Biochemist: The target is a NUDIX hydrolase from Desulfonatronospira: MLSTTTSRNILEVVDGKNRPLGVFPESQVHFHGLHHRSVAVALYDRQGLIYLQKRTESEPPYCGRWDLPASGHVLAGEAVQEAASRELRERTGLRLAGFRLVSLVDGRRETNYEFVYVFNAGRIRKLRVLSLKKNRDGLLLDSRELSMLIQENPETVTPWLVYLWRLGLFFR

The starting minibinder is: MSTKELYKRMLVIFIWSYGDGIISKETLFKKYKRAKKYLSKEEIEELFKENLKDYKEVLKELEKMD

Co-folded model of the target and the binder:
């Protein structure tokens, strides 16, 4: 018996002003280019360095690129804070809540028609376990280092990290 | 942080990206050339040794490109 891996997520579709229209399977949302919602979560260490995590083979697309520790779709029936907490837990194991909303980025072609809720998860005391592993899966950067990484070789990071960085949404 | 420390940290990240197949050897060469302005040959070799399998062959190739 063969198994195929496809997304079975149901997303809430919104109009161009982020007003709810209905729910649709994720594949149809993407196929038709429909507006929907996502979260992106920035996480910092005690010194205010931003934490990035390398995407694994189980996290296509852009395997091997540096990414925010949480990014992904808001599911139908899910609050944006719930989505942010869920994505962070799934990728890092951190169980945090009460994220501060930095910005709501309008859904445009550049965001794949996602209205992106950008959160700051705060400064975490014990983040070094995630970032200093010998297998190079985590990275802590100050603002100058992040800027250099993105400006010189954006192919080493995810496109949405580049986009949100250009909007000035980190280190806030 | 000093310019030297910044380029040292950046070189390490790009060595990793090369080893992971994300950037080309030509891109790594550009980072290597810049690093030579701020780091000694010994410092650069140690960074490659600590961060890349088969580093000697890669360094030989980069030196030939220089």
């Amino acid at each position: 018996m063969l198994s195929t891996t496809t997304s079975r997520n149901i997303l809430e579709v919104v109009d161009g002003k982020n007003r709810p229209l209905g729910v649709f399977p994720e594949s149809q949302v993407h196929f038709h280019g429909l507006h929907h919602r996502s979260v992106a979560v920035a996480l910092y260490d005690r010194q205010g360095l931003i934490y990035l995590q390398k995407r694994t083979e189980s996290e296509p697309p852009y395997c091997g690129r540096w990414d925010l520790p949480a990014s992904g779709h808001v599911l139908a029936g899910e609050a944006v804070q719930e989505a942010a907490s869920r994505e962070l837990r799934e990728r890092t194991g951190l169980r945090l809540a009460g994220f501060r909303l930095v910005s709501l980025v309008d859904g445009r072609r550049e965001t794949n028609y996602e209205f992106v809720y950008v959160f700051n998860a705060g400064r975490i005391r014990k983040l070094r376990v995630l970032s200093l592993k010998k297998n190079r899966d985590g990275l802590l950067l100050d603002s100058r280092e992040l800027s250099m990484l993105i400006q010189e070789n954006p192919e080493t990071v995810t496109p949405w990290l580049v986009y949100l960085w250009r909007l000035g949404l980190f280190f806030r | 942080m000093s310019t030297k420390e910044l380029y040292k940290r950046m070189l390490v990240i790009f060595i990793w990206s090369y080893g992971d197949g994300i950037i080309s050897k030509e891109t790594l060469f550009k980072k290597y050339k810049r690093a030579k302005k701020y780091l000694s040959k010994e410092e650069i070799e140690e960074l490659f040794k600590e961060n890349l399998k088969d580093y000697k062959e890669v360094l030989k190739e980069l030196e030939k490109m220089d």

Structural biologist: All structures and changes in binding here are computed predictions, with nothing measured.

Biochemist: What does p.Met10Val + p.Trp16Lys do in the first trial?

Structural biologist: It scores far below the starting design, which remains the incumbent. On the binder's first helix, Met10 lies against target Glu145 and Met148, and Trp16 against target Trp66 and Arg136. The variant has no reliable predicted placement. Valine shortens one side chain, and lysine swaps an aromatic surface for a positive charge near an arginine, so either could be responsible.

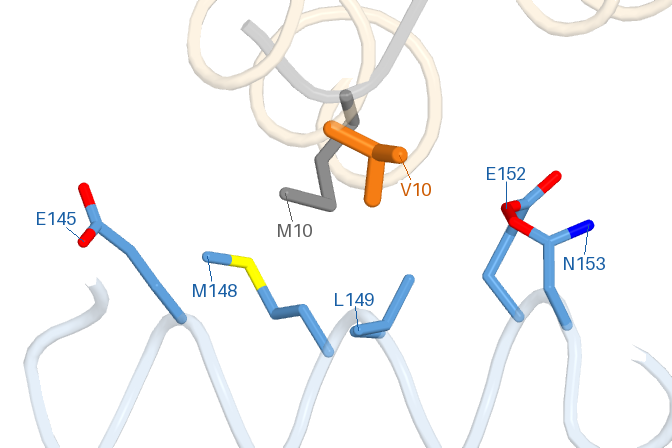
Binder p.Met10Val with target Glu145, Met148 and Leu149; close-ups show old side chains in gray, new ones in orange and target residues in blue. Each close-up shows one of several predicted models, with close polar atoms joined by dashes; the description keeps to bonds found in a majority of the models.

Biochemist: And p.Thr3Ile + p.Leu6Phe + p.Met10Tyr?

Structural biologist: Predicted affinity decreases sharply. In the incumbent's first helix, Thr3 only grazes target Arg144, while Leu6 rests on target Arg144, Glu145 and Met148, beside binder Met10. All three side chains grow, and without a dependable model of the complex I cannot single one out.

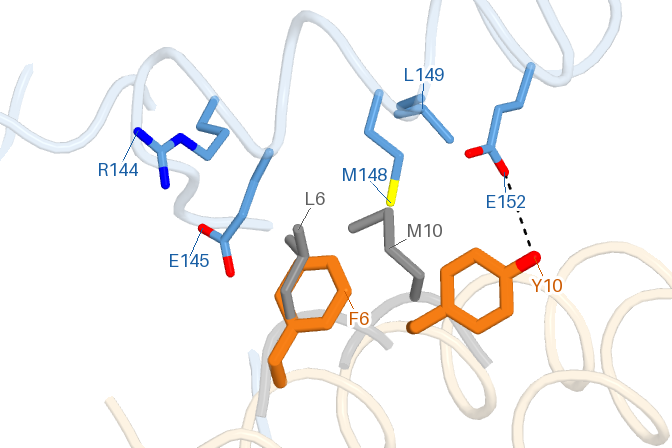
Binder p.Leu6Phe + p.Met10Tyr with target Arg144, Glu145 and Met148.

Biochemist: How does p.Leu6Phe + p.Phe14Leu + p.Lys31Gln fare?

Structural biologist: It scores far above the starting design and becomes the incumbent. Binder Phe6 covers the same target residues as leucine did, perhaps more fully with its broad ring. Leu14 keeps contact with target Asn153 but leaves Leu149. On the binder's second helix, Gln31 gives up lysine's salt bridge to target Glu152 and hydrogen bond to Asn153, while binder Arg34 gains packing against Glu152. The credit belongs to the combination.

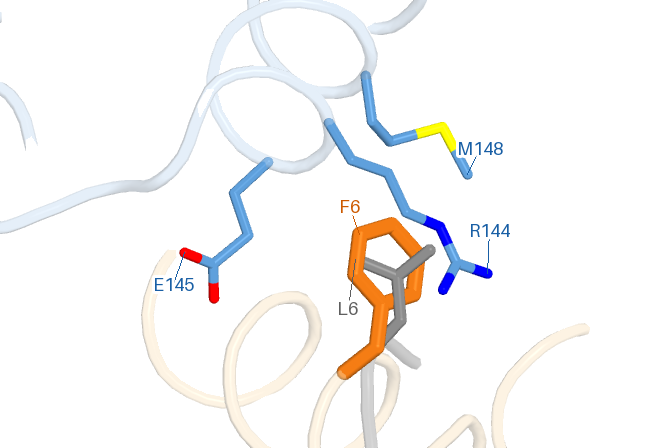
Binder p.Leu6Phe with target Arg144, Glu145 and Met148.

Biochemist: From there, what about p.Phe6Met + p.Arg9Met + p.Ile22Val?

Structural biologist: That falls far below the incumbent. Binder Met6 keeps the ring's partners. Met9 lies against target Leu141 and Glu145 but lacks arginine's salt bridge to Glu145 and hydrogen bond to the Leu140 backbone. In the binder's loop, Val22 retains target Gly64 and loses Thr156. The lost polar bonds may matter, though the mutations are not separated here.

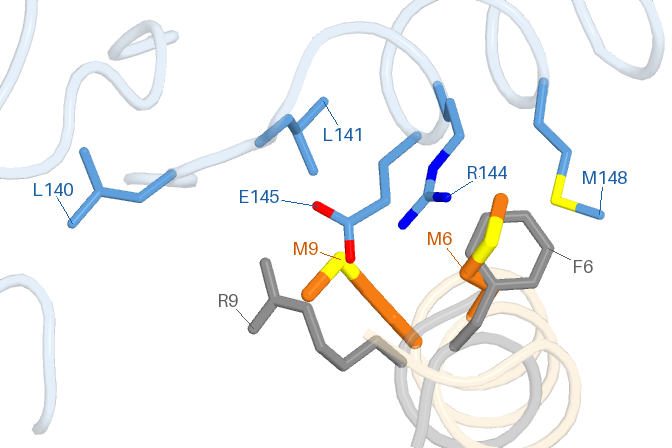
Binder p.Phe6Met + p.Arg9Met with target Leu140, Leu141, Arg144, Glu145 and Met148.

Biochemist: What happens with p.Tyr7Leu + p.Ile13Met + p.Thr27Val?

Structural biologist: There is a large decrease in predicted affinity. In the incumbent, Tyr7 just brushes target Met148, and Thr27 hardly reaches target Asn153 and Glu155. Ile13, on the first helix, sits against target Leu139. That firmer contact makes it my suspect, but the variant yields no trustworthy complex to inspect.

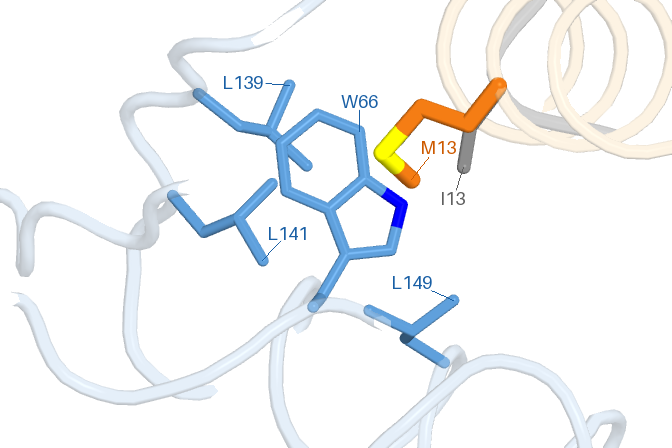
Binder p.Ile13Met with target Trp66, Leu139, Leu141 and Leu149.

Biochemist: And p.Arg9Gln alone?

Structural biologist: It scores far below the incumbent. Binder Gln9 hydrogen-bonds to target Glu145, but the salt bridge, the packing there and the bond to the Leu140 backbone disappear. In this setting, a flexible, neutral amide apparently cannot make up for them.

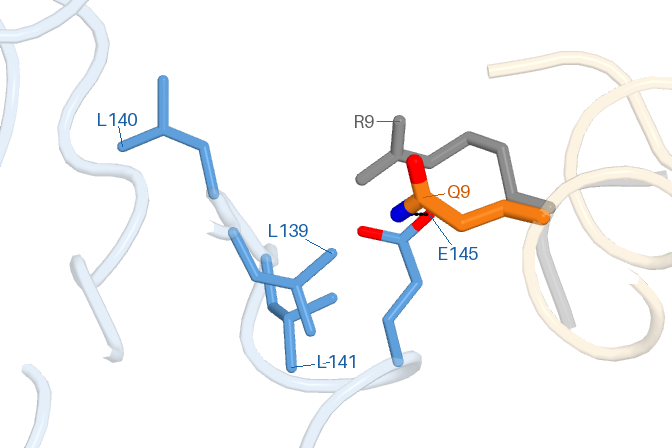
Binder p.Arg9Gln with target Leu139, Leu140, Leu141 and Glu145.

Biochemist: Where does p.Phe6Pro + p.Ile13Phe + p.Ile22Phe land?

Structural biologist: Far below the incumbent, with no convincing binding arrangement. Proline removes the binder's ring from target Arg144, Glu145 and Met148 and can distort a helix. The new phenylalanines might also crowd target Leu139 and the patch at Gly64 and Thr156, where the isoleucines sit.

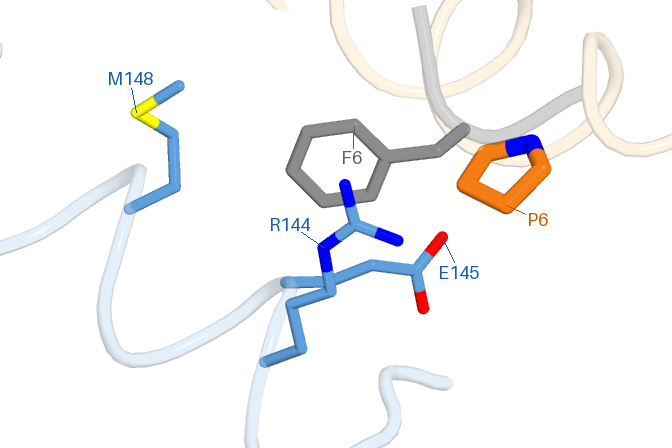
Binder p.Phe6Pro, laid onto the earlier design's pose, with target Arg144, Glu145 and Met148.

Biochemist: What does p.Ile13Ala do?

Structural biologist: Predicted affinity decreases steeply, and the binder has no well-defined position. Alanine suits a helix, so the likelier problem is the lost hydrophobic bulk against target Leu139. This trial isolates binder position 13 as sensitive.

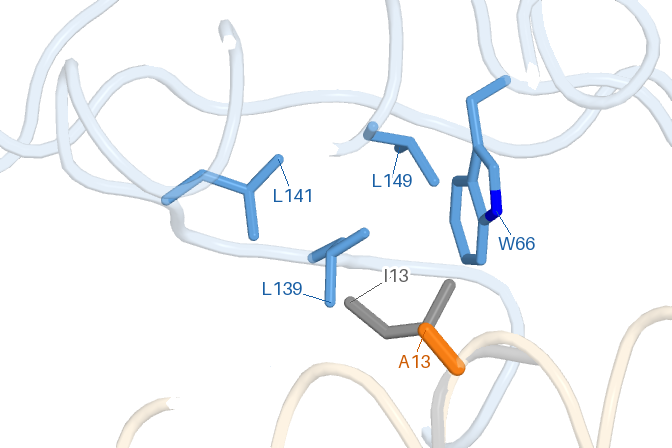
Binder p.Ile13Ala, laid onto the earlier design's pose, with target Trp66, Leu139, Leu141 and Leu149.

Biochemist: How about p.Thr27Gly?

Structural biologist: It scores about level with the incumbent and is not carried forward. Threonine, on the binder's second helix, scarcely meets the target. Gly27 makes a backbone hydrogen bond to target Asn153, and binder Lys30 gains one to the backbone of target Glu152. Glycine's flexibility in a helix may offset these gains.

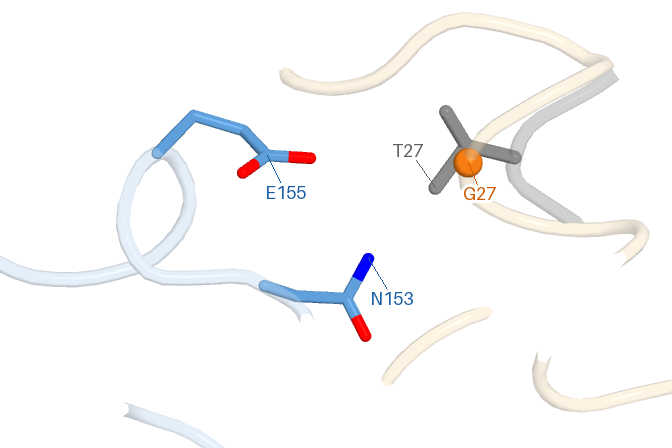
Binder p.Thr27Gly with target Asn153 and Glu155.

Biochemist: And p.Leu14Arg?

Structural biologist: Predicted affinity decreases. Binder Arg14 replaces leucine's packing on target Asn153 with a hydrogen bond and adds a salt bridge to Glu152. Binder Met10 gains contact with target Leu149, while binder Arg34 loses its packing on Glu152. Perhaps the two arginines compete, or moving a charge out of water costs more than the new bonds repay.

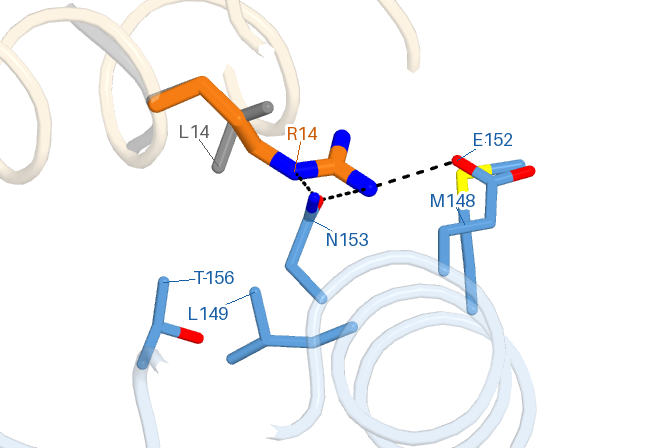
Binder p.Leu14Arg with target Leu149, Glu152 and Asn153.

Biochemist: What comes of p.Met10Leu?

Structural biologist: It scores far below the incumbent and cannot be placed reliably. Leucine is hydrophobic too, but branched and shorter in reach than the binder's methionine, which spans target Glu145 and Met148. I infer that shape matters here beyond hydrophobicity.

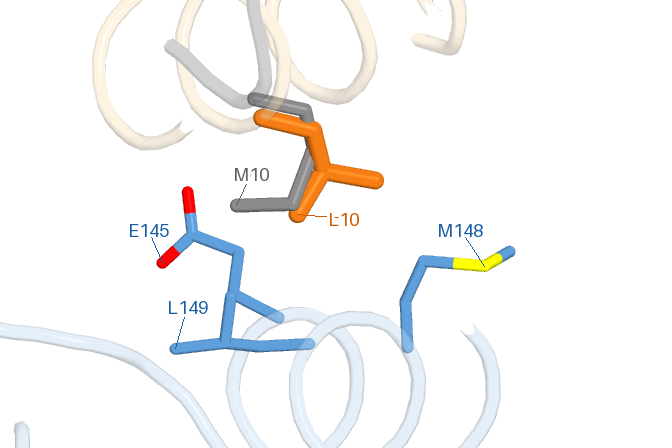
Binder p.Met10Leu with target Glu145, Met148 and Leu149.

Biochemist: How does p.Ile13Val + p.Ile22Leu + p.Ile23Val compare?

Structural biologist: Predicted affinity decreases greatly. The binder's Ile13 meets target Leu139, while in the loop Ile22 meets target Gly64 and Thr156, and Ile23 meets Glu155. These conservative mutations trim or reshape all three sites, and no credible complex emerges to show which is responsible.

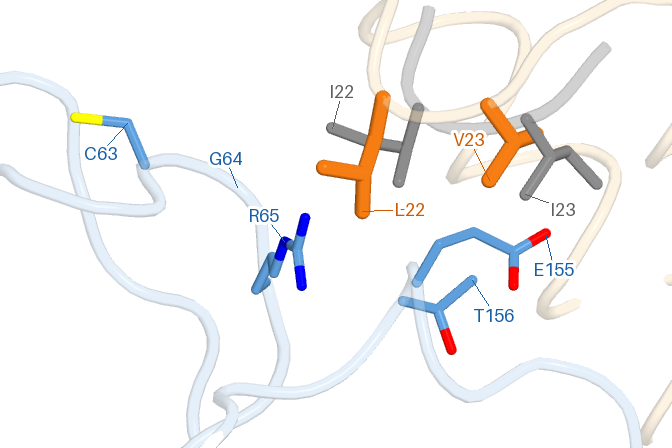
Binder p.Ile22Leu + p.Ile23Val with target Gly64, Glu155 and Thr156.

Biochemist: What about p.Met10Tyr by itself?

Structural biologist: It scores above the incumbent and takes its place. Binder Tyr10 leaves target Glu145, lies against Met148 and Leu149, and hydrogen-bonds to Asn153 and the Met148 backbone. A long ring with a polar tip seems to suit this mixed surface, even though binder Arg9 and Arg34 lose some packing. The same mutation scored far below the start in the second trial, alongside Ile3, Phe14 and Lys31, so context evidently matters.

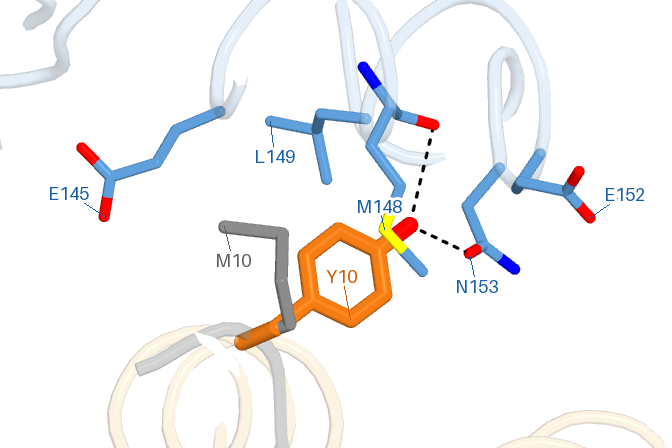
Binder p.Met10Tyr with target Glu145, Met148, Leu149 and Asn153.

Biochemist: With Tyr10 in place, what does p.Leu14Tyr + p.Ile22Val + p.Arg34Val do?

Structural biologist: The variant drops far below the incumbent, and its placement is uncertain. Binder Arg34 lies against target Met148 and forms a salt bridge with Glu152, which valine cannot do. Tyr14 might crowd target Asn153, and Val22 shortens a loop side chain. Their individual effects are unresolved.

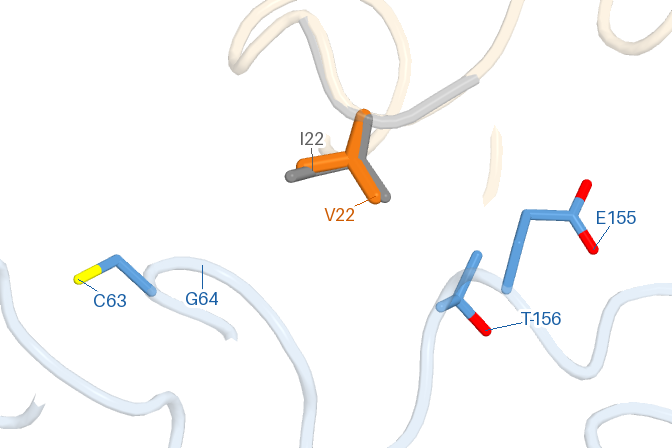
Binder p.Ile22Val, laid onto the earlier design's pose, with target Gly64, Glu155 and Thr156.

Biochemist: And p.Asp20Gly?

Structural biologist: Predicted affinity decreases by a wide margin. Asp20, at the end of the binder's first helix, forms a salt bridge with target Lys54, whereas glycine keeps no lasting contact. Losing that charge pair is the likely cause, possibly compounded by a looser backbone.

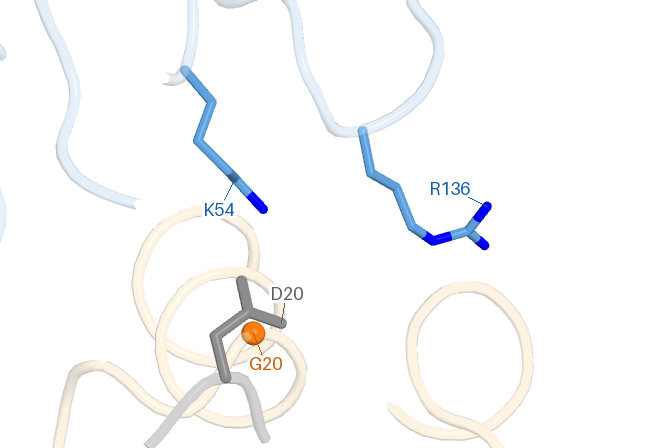
Binder p.Asp20Gly with target Lys54 and Arg136.

Biochemist: How does p.Arg9His + p.Ile22Val fare?

Structural biologist: Predicted affinity increases, and this becomes the incumbent. Binder His9 hydrogen-bonds to target Glu145, giving up the salt bridge and the bond to the Leu140 backbone. Val22 keeps target Gly64 but loses Thr156, and binder Lys30 loses a salt bridge to target Glu152. The contacts do not explain the gain, and neither mutation is isolated. Gln9 made the same kind of bond yet scored far below its incumbent, so histidine's shape or the changed surroundings may matter.

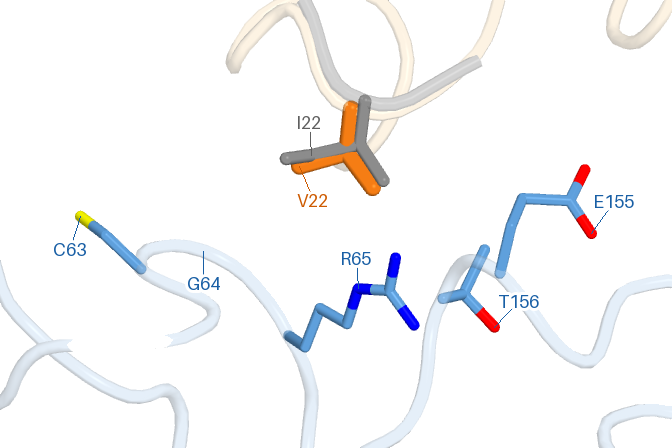
Binder p.Ile22Val with target Gly64, Glu155 and Thr156.

Biochemist: Which design is best overall?

Structural biologist: That one, which scores far above the start and has a confidently predicted interface. It carries p.Leu6Phe + p.Arg9His + p.Met10Tyr + p.Phe14Leu + p.Ile22Val + p.Lys31Gln: MSTKEFYKHYLVILIWSYGDGVISKETLFKQYKRAKKYLSKEEIEELFKENLKDYKEVLKELEKMD

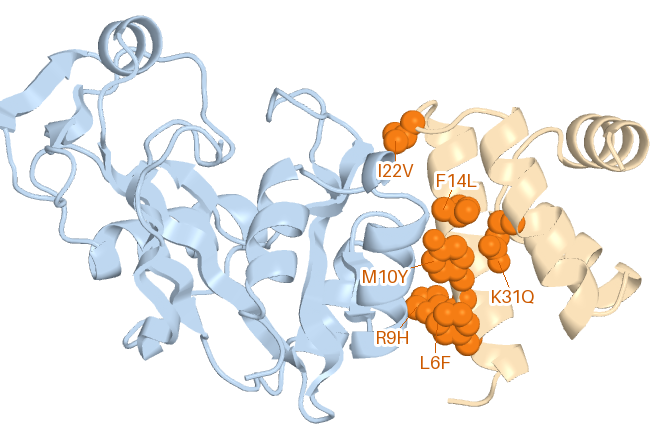
The whole final complex, with the target pale blue, the binder pale orange and side chains that differ from the start as orange spheres.

Biochemist: So what does this target want from a binder?

Structural biologist: The predictions favor a first helix carrying aromatic side chains against the target's Arg144 to Asn153 stretch: Phe6 over Arg144, Glu145 and Met148, and Tyr10 packing and hydrogen-bonding farther along. Binder position 9 does best with a polar partner for target Glu145, either arginine or, together with Val22, histidine. They also favor Ile13 against target Leu139, Leu14 against Asn153, and acidic Asp20 opposite Lys54.

The best design keeps Trp16 on target Trp66 and Arg136, branched hydrophobic loop residues on Gly64 and Glu155, and Arg34 paired with Glu152, although no trial isolates those binder positions.

The predictions disfavor the binder mutations p.Arg9Gln, p.Met10Leu, p.Ile13Ala, p.Leu14Arg and p.Asp20Gly, and every variant replacing Ile13 scores far below its incumbent. Extra hydrogen bonds or salt bridges do not by themselves increase predicted affinity; side chains that fit the surface appear to matter as much.